A minibinder for a DUF3626 protein from Comamonas

A histidine set between two prolines is the most distinctive residue of this site on a DUF3626 domain-containing protein from Comamonas. It lies in a loop rich in serine and glycine, and the site continues across a second loop carrying histidine, arginine, tyrosine and proline, into the start of a lysine-bearing helix. The starting design was an 88-residue minibinder that laid its second helix and the neighboring loops across this surface. All the structures and binding outcomes described here came from calculation, and none was measured.

The target sequence, possibly a single domain of the protein: MLTNAQQQALQAVQSRGGPVRELAPAPASIHVHFHPDWTAQDQPLLALLCQQGRYQSQFESGSSNGSYSPHPQGERWQWENQWFAGAYNQAAPAERPVYGAVDLEPLGYPSHQGYGAAPRFGSAYLQLHSSATARSSFCDPDSYWQPRHVGLWQQMDWQQLQCLQLADPLDHYVEAQVHGGLLLARDVAALWLDPCYRDTPLAQTAQNSGWPLRFHPGYRLQENQLAQASQYRGAEVAEVLAHMLQLAPGGLTPADLGQAQACHRYPAPLLKKAWHCIAHLGRHCVGEPHHR

The starting binder sequence: MKKYKFTIKIIEGASEEQKESIKEAVEIFNEYYPGIRSINSFLEFVYDYVENEAKKKGKKLPPGMIEEVEYESDEEKDEIVVEIFFKK

Computed backbone of the complex, before any changes:
């Protein structure tokens, strides 16, 4: 059941969006990306999620994978105050939305080919039931770009997406704001992990929590991709990647970044950009099964 | 009901502008997240705040990797003192 603030926020977006479209497609899943082994509140984030049974808003955790500051009185707080027409101004941080992205593949778009809707924000993702889509609002492209293509599911033009015109492939997603909180038992259809976590204590934690556990094709960045990484995110980021490769000569996986994060080896912004390089350059094409 | 407070001691390598941004970030984190004891959550907040403030001013973060991060907790005062050493 939505709180009064959450209902008002959806009404505000409905008023901002265009007319309801008669031929809107069936709602697609929303994916919520995260780094499962980055430490949050003294434990790996996946373990924290399983312990709490819910995904915190960025104003509860103080953490964001996006560009805006996540604290009260910061940019995201002010954006929400304006965007939802003041609906959340007096609401607790826990009432504010959780951010995700729409799975565009069922809508007919070449997206991220099984790696989730928005790999930019982490190697793992929660696949949500469509009931979460029904209580979500959307921006195309991401709110960072100050989009005009916005609304509830039935108000969006799913046949003409502006995000696909952006230069950076990691920006090719439609942002979702999930109102009404995100409860793992209620809302999560599957947890998708990188195969590098298979047979690890992290994967066992997920298995013991009772979520359907799935694995995407996996990420690995190799030394011969450092020149491309430098062009993509800059020489400083490529230097960080090269340094980590000295400790992982077979190639960098998401687990290598998790270890670097736990050790405080690099400033968070650099580590996030290192992840962008792995997410963009370190994929395997989905097609024929790969031999191990 | 105990609340934790983070304090940063900056030893060397940080500009005066960076020190100002870090001080602001610490004050905000302590005001809004006093129940969080995680060093990683604290450091992520601080670095993201500093990068965002630099971007607003059309500036870049200085190049370099943190040489090391040291911290200690004072359980009697519910305080965590973090020392950050920047590469020059």
């Amino acid at each position: 059941m939505l709180t009064n603030a959450q209902q008002q926020a959806l009404q505000a977006v409905q008023s901002r969006g265009g007319p309801v479209r008669e031929l809107a497609p069936a709602p697609a899943s929303i994916h919520v990306h995260f780094h499962p082994d980055w430490t949050a509140q003294d434990q790996p984030l996946l373990a924290l999620l399983c312990q709490q049974g819910r995904y915190q808003s960025q104003f509860e955790s103080g953490s964001s994978n996006g560009s805006y500051s996540p604290h009260p009185q910061g940019e995201r707080w002010q954006w929400e105050n304006q965007w939802f027409a003041g609906a959340y101004n007096q609401a607790a941080p826990a009432e504010r939305p959780v951010y995700g992205a729409v799975d565009l593949e069922p809508l007919g778009y070449p997206s991220h080919q099984g790696y989730g809707a928005a790999p930019r924000f982490g190697s793992a993702y929660l696949q949500l039931h469509s009931s979460a889509t029904a209580r979500s609002s959307f921006c195309d492209p991401d709110s960072y770009w100050q989009p005009r293509h916005v609304g509830l599911w039935q108000q969006m033009d799913w046949q003409q997406l502006q995000c696909l015109q952006l230069a950076d492939p990691l920006d090719h997603y439609v942002e979702a704001q999930v109102h009404g909180g995100l409860l793992l038992a209620r809302d999560v259809a599957a947890l998708w992990l990188d195969p590098c976590y298979r047979d690890t204590p992290l994967a066992q934690t997920a298995q013991n929590s009772g979520w359907p556990l799935r694995f995407h094709p996996g990420y690995r960045l190799q030394e011969n991709q450092l020149a491309q990484a430098s062009q993509y995110r800059g020489a400083e980021v490529a230097e960080v990647l090269a340094h980590m490769l000295q400790l992982a000569p077979g190639g960098l996986t998401p687990a290598d970044l998790g270890q670097a994060q736990a050790c405080h080896r690099y400033p968070a912004p650099l580590l996030k950009k290192a992840w962008h390089c792995i997410a963009h350059l370190g994929r395997h094409c989905v097609g024929e099964p790969h031999h191990r | 009901m105990k609340k934790y407070k983070f304090t940063i001691k900056i030893i060397e390598g940080a500009s005066e502008e960076q020190k100002e941004s870090i001080k602001e970030a610490v004050e905000i984190f302590n005001e809004y997240y006093p129940g969080i004891r995680s060093i990683n959550s604290f450091l992520e907040f601080v670095y993201d705040y500093v990068e965002n403030e630099a971007k607003k001013k059309g500036k870049k973060l200085p190049p370099g990797m943190i040489e090391e991060v040291e911290y200690e907790s004072d359980e009697e005062k519910d305080e965590i003192v973090v020392e950050i050493f920047f590469k020059k």

Each mutant was made from the best design so far and compared with it. Replacements always refer to the binder.

The first mutant, p.Ser38Thr+p.Glu44Asp, was predicted to bind more weakly. Ser38, in the loop before the second helix, had hydrogen-bonded to the backbone of target Gln41 and Asp42. Glu44, on that helix, had made a hydrogen bond to target Ser63 and a salt bridge with Lys272, while resting against Ala268. The mutant could not be placed reliably on the target. Aspartate keeps the charge but has less reach, and threonine adds a methyl group that might crowd a backbone contact, so either replacement could have been responsible.

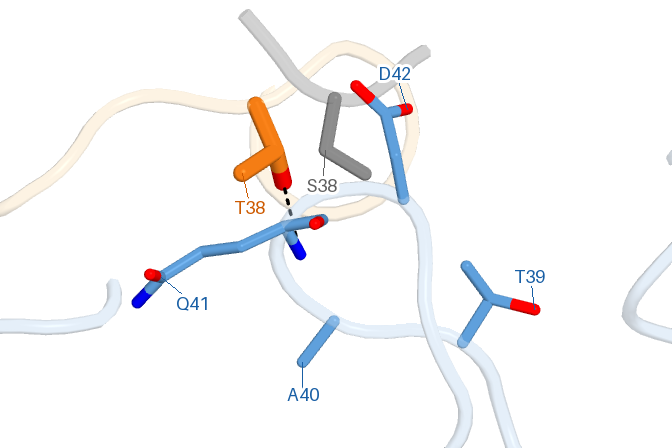
The p.Ser38Thr replacement beside target Thr39, Ala40, Gln41 and Asp42, with the old side chain in gray, the new one in orange and target residues in blue. In every panel, a dashed line is a polar contact in that particular model; a bond that most other predictions lack is treated as absent in the text.

With p.Phe45Asn, the modelled interface deteriorated. Phe45 projected from the second helix onto target Pro70 and His71, where an aromatic face could lie against their rings. No dependable pose emerged with asparagine, a small polar residue that presumably could not cover the same surface.

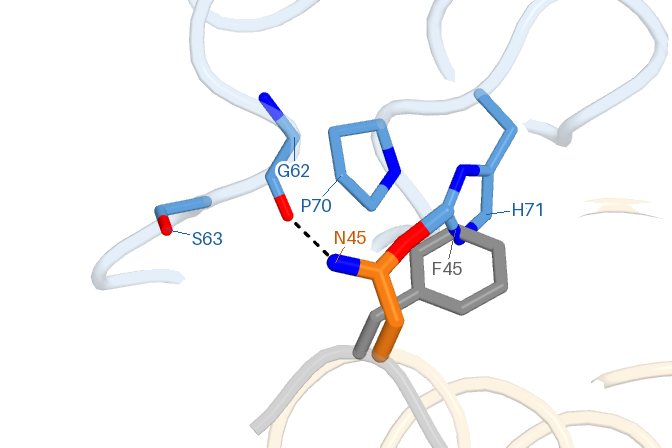
The p.Phe45Asn replacement with target Gly62, Ser63, Pro70 and His71.

The calculation disfavored p.Ile36Val. Ile36, in the loop after the first helix, had leaned on target Ser61. Valine is only one carbon smaller, yet the arrangement of the complex became uncertain. The extra reach of isoleucine may have mattered, either against the target or in supporting the binder's own loop.

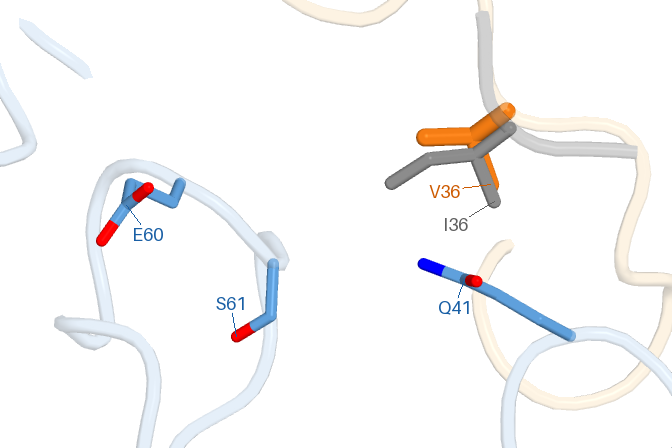
The p.Ile36Val replacement near target Gln41, Glu60 and Ser61.

The p.Ile39Asn mutant was a poorer predicted binder. Ile39, at the beginning of the second helix, had sat against target His264, and with asparagine the model gave no trustworthy placement. An amide is less suited to covering a ring face, although it could also have unsettled the binder's own packing.

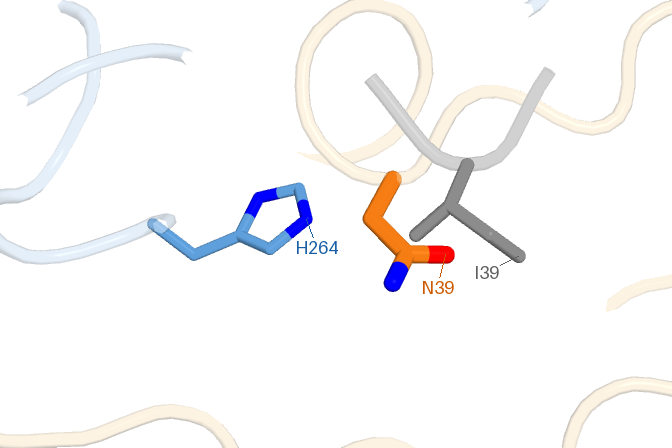
The p.Ile39Asn replacement next to target His264.

Next came p.Tyr33Ser, which was predicted to bind more weakly. From its loop, Tyr33 had hydrogen-bonded to the backbone of target Phe59 and Pro70 while fitting against Phe59, Glu60, Gly62 and His71. The mutant's position on the target was unresolved. Serine keeps a hydroxyl but lacks the ring that carries it outward, so it probably could neither fill the space nor span those backbone groups.

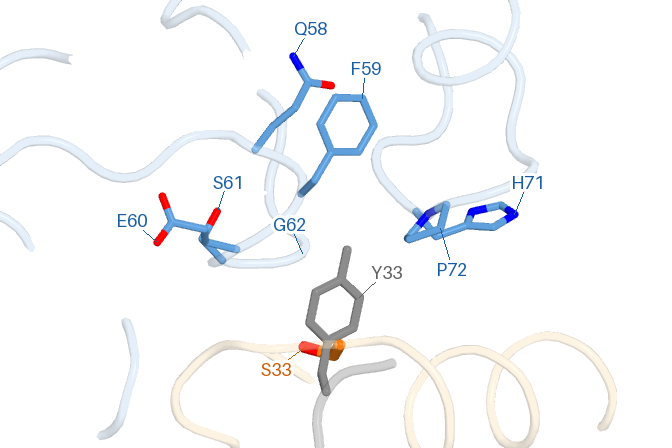
The p.Tyr33Ser mutant overlaid on the earlier design's pose, with target Phe59, Glu60, Ser61, Gly62, His71 and Pro72.

The p.Phe45Val mutant was disfavored by the calculation. Like asparagine, valine gave no reliable model of the complex, although it is nonpolar. Together, these results suggested that hydrophobicity alone was insufficient at this position, and that target Pro70 and His71 called for the size or flat face of phenylalanine.

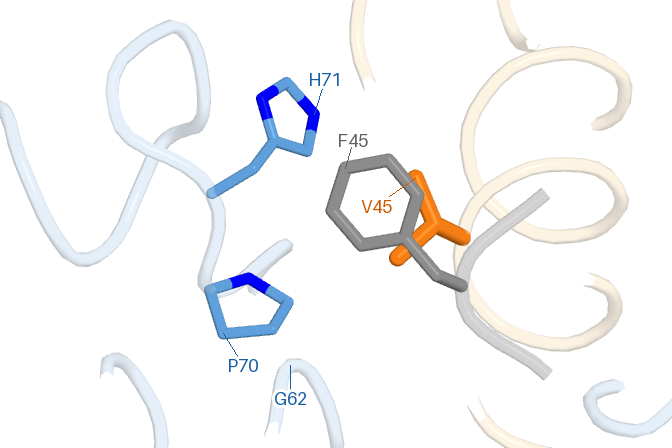
The p.Phe45Val replacement with target Gly62, Pro70 and His71.

With p.Pro63Leu, the modelled interface improved greatly. The residue itself, in the loop after the second helix, made little contact: proline had grazed target Glu236, and leucine only brushed Pro267. The larger changes were elsewhere. Binder Ile66 gained a backbone-to-backbone hydrogen bond with target Arg265 and settled against that residue, while binder Gly64 lost its backbone hydrogen bond to Glu236. Binder Asn52 also exchanged a hydrogen bond to target Ser69 for contact with Tyr68. Proline restricts the backbone, so its removal plausibly let the loop pair with the target's main chain. This mutant became the best design so far.

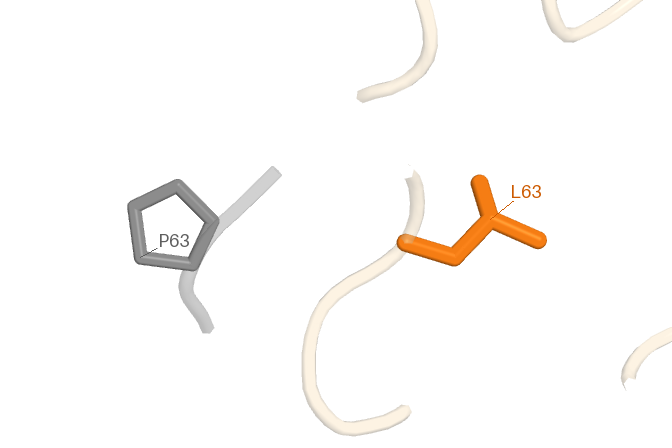
The p.Pro63Leu replacement, with the earlier binder superimposed on the mutant's pose and no target residue close enough to draw.

On that background, p.Ile66Val was predicted to bind more tightly. Valine kept the main-chain hydrogen bond and the packing with target Arg265, and added contact with Pro267. Binder Met65 also reached target Val240, while binder Ile39 lost its contact with His264. A smaller side chain with the same branched shape may have allowed the loop to sit more snugly. The replacement was carried forward with Leu63.

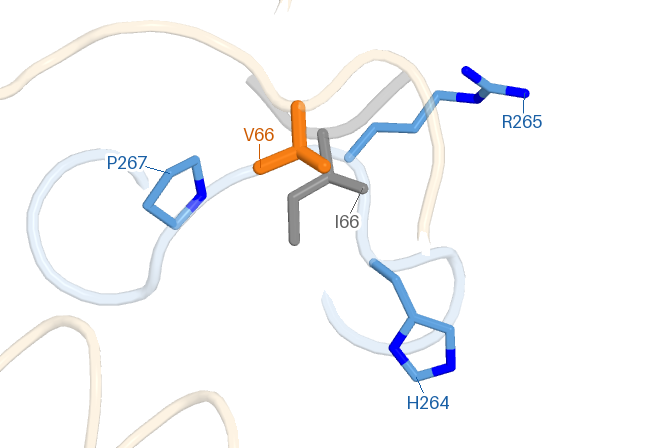
The p.Ile66Val replacement among target His264, Arg265 and Pro267.

The p.Ile36Ser+p.Glu68Val mutant was a much poorer predicted binder. Ile36 had been resting on target Ser61, whereas Glu68, on the third strand, had no lasting contact with the target. The mutant could not be positioned with any certainty. Suspicion fell on serine, since even valine had been disfavored at position 36, but the effects of the two replacements were not separated.

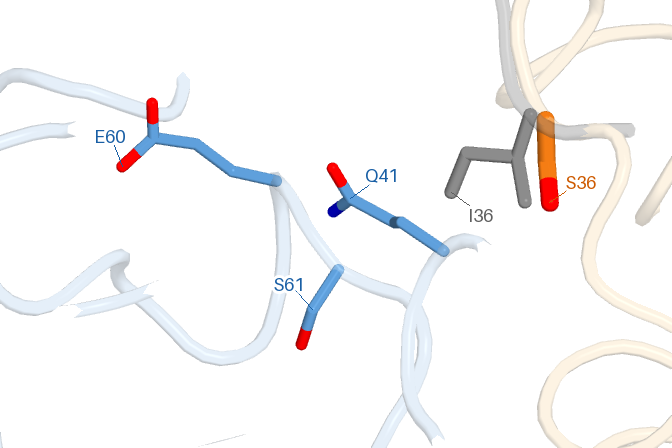
The p.Ile36Ser replacement near target Gln41, Glu60 and Ser61.

With p.Val66Glu, the modelled interface deteriorated sharply. Val66 had held the main-chain pairing with target Arg265 and lain against both that residue and Pro267; glutamate yielded no credible pose. An acid beside an arginine might look attractive, but this position seemed to need a compact nonpolar group. A carboxylate tucked against proline would likely shed water without adequate compensation.

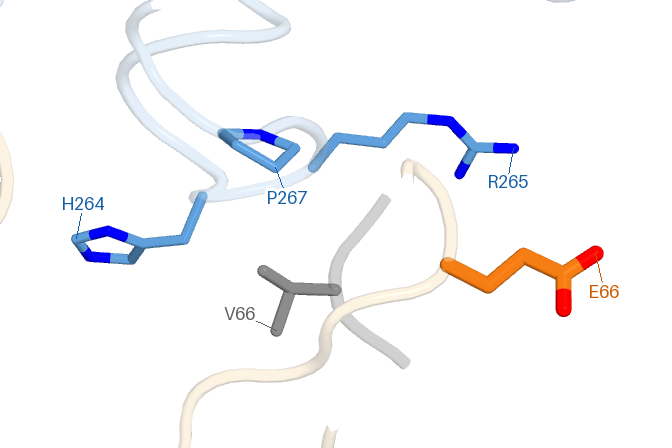
The p.Val66Glu replacement among target His264, Arg265 and Pro267.

The p.Lys55Thr+p.Glu68Tyr mutant left predicted binding essentially unchanged. Lys55, late in the second helix, had only skimmed target Ser67, and threonine made no persistent contact. Position 68 stayed out of the interface as tyrosine, just as it had as glutamate. Binder Ile39 regained its contact with target His264, without an evident net benefit. Neither replacement was kept.

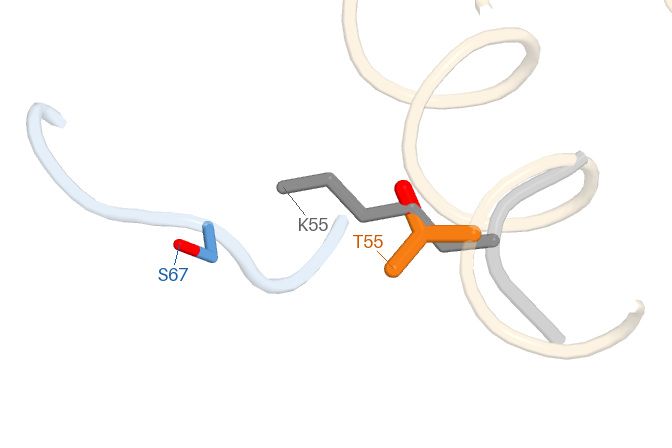
The p.Lys55Thr replacement near target Ser67.

The calculation was indifferent to p.Glu51Tyr. On the second helix, Glu51 had rested on target Pro269 and formed a salt bridge with Lys273. Tyrosine kept the proline contact, lay along the lysine and hydrogen-bonded to it. The added packing and hydrogen bond apparently made up for the lost charge pair, and Glu51 stayed in the best design so far.

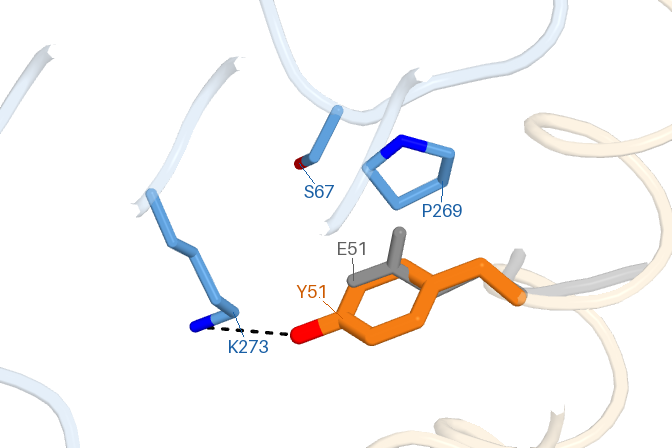
The p.Glu51Tyr replacement with target Ser67, Pro269 and Lys273.

The p.Glu31Lys+p.Ser41Gln mutant was favored by the calculation. On the first helix, Glu31 had made no consistent contact, and lysine only just reached target Gln73. On the second, Ser41 had hydrogen-bonded to the backbone of target Gln41. The binder's new glutamine kept that bond, added one to the backbone of target Ser61 and lay against Ala40. Binder Lys87 also came near target Arg265, a potentially repulsive pairing. The longer side chain bridging separate target segments was the likelier source of the gain, though neither replacement was tried alone. Both were carried forward.

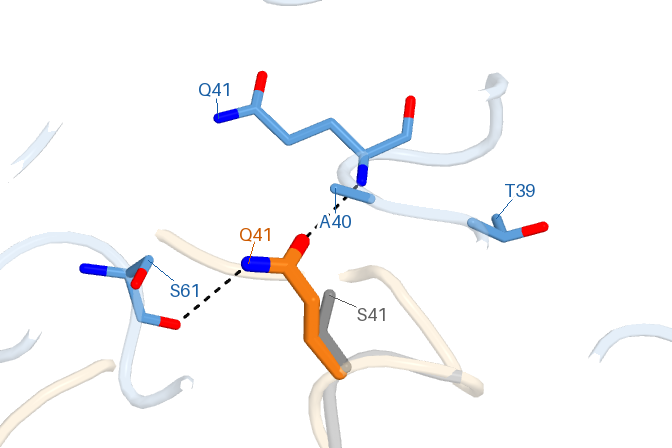
The p.Ser41Gln replacement with target Thr39, Ala40, Gln41 and Ser61.

The p.Tyr47Phe mutant was predicted to bind more weakly. At this position on the second helix, both rings lay against target Pro267 and Pro269. Elsewhere, binder Arg37 gained a salt bridge with target Asp42, and binder Asn40 came against His264. The contacts therefore did not explain why removing the hydroxyl was unfavorable. Tyr47 was retained.

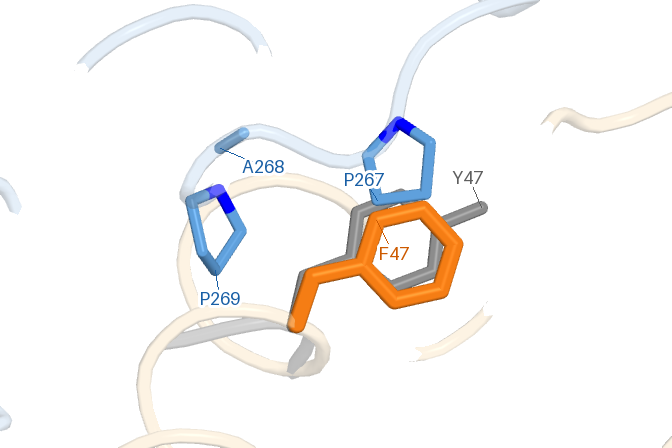
The p.Tyr47Phe replacement beside target Pro267, Ala268 and Pro269.

Predicted binding was about the same with p.Lys9Ile. Neither side chain at this binder loop position engaged the target in any sustained way, which probably explained why trading a charge for a hydrophobic group mattered so little. It was not carried forward.

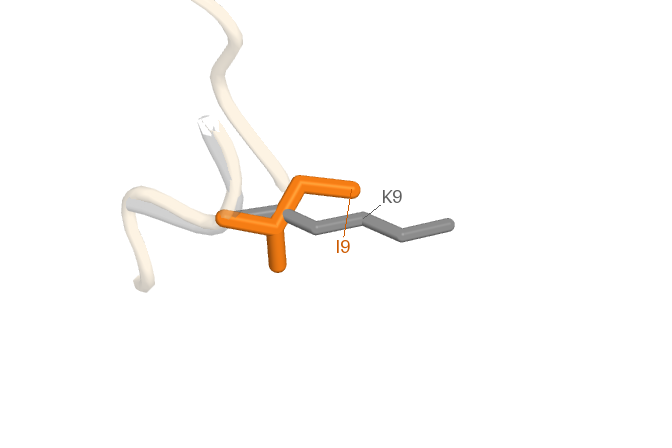
The p.Lys9Ile replacement, with no target residue near enough to be shown.

The p.Glu24Lys mutant was neither favored nor disfavored. This position on the first helix had no regular partner on the target before or after the charge reversal, and the glutamate stayed.

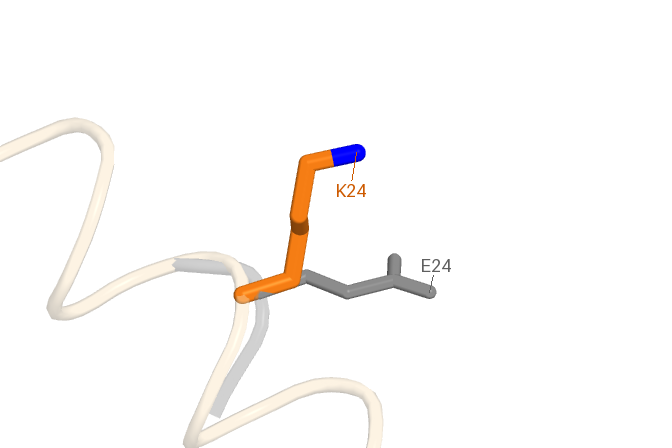
The p.Glu24Lys replacement, with no target residue within drawing range.

The best design overall was p.Glu31Lys+p.Ser41Gln+p.Pro63Leu+p.Ile66Val. It was a far better predicted binder than the starting design, and its interface was modelled with confidence.

The final binder sequence: MKKYKFTIKIIEGASEEQKESIKEAVEIFNKYYPGIRSINQFLEFVYDYVENEAKKKGKKLPLGMVEEVEYESDEEKDEIVVEIFFKK

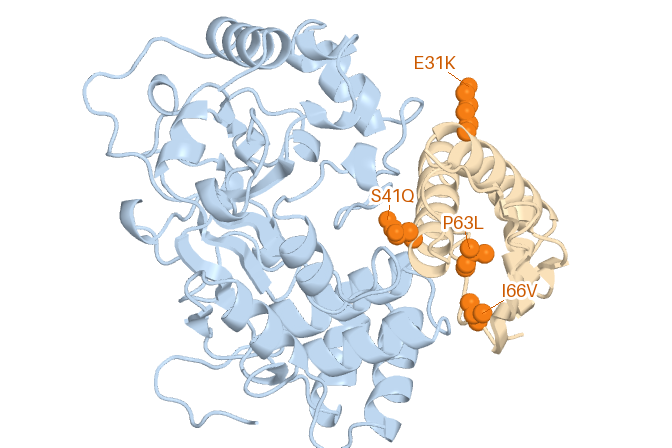
The whole final complex, with the target in pale blue, the binder in pale orange and the side chains that differ from the start as orange spheres.

For this target, the predictions favored aromatic side chains on the proline-rich surfaces: binder Tyr33 reaching the backbone of target Phe59 and Pro70, Phe45 over target Pro70 and His71, and Tyr47, with its hydroxyl, against target Pro267 and Pro269. They preferred isoleucine at binder positions 36 and 39, even though Ile39 had no steady target contact in the final model. In the later binder loop, they favored leucine over proline at 63 and a compact valine at 66, where the main chain paired with target Arg265.

Among the polar positions, the favored design had glutamine at 41 bridging target backbone groups, with the caveat that it arrived together with Lys31. Binder Glu44 hydrogen-bonded to target Ser63, while binder Asp48 and Lys56 formed salt bridges with target Lys272 and Glu75, though none was tested alone. Position 51 accepted either glutamate or tyrosine against target Lys273, and the replacements tried at 9, 24 and jointly at 55 and 68 offered no predicted gain. The calculations argued against shrinking Tyr33, Ile36 or Phe45, putting asparagine at 39, stripping the hydroxyl from Tyr47 and, most strongly among single replacements, placing an acid at 66.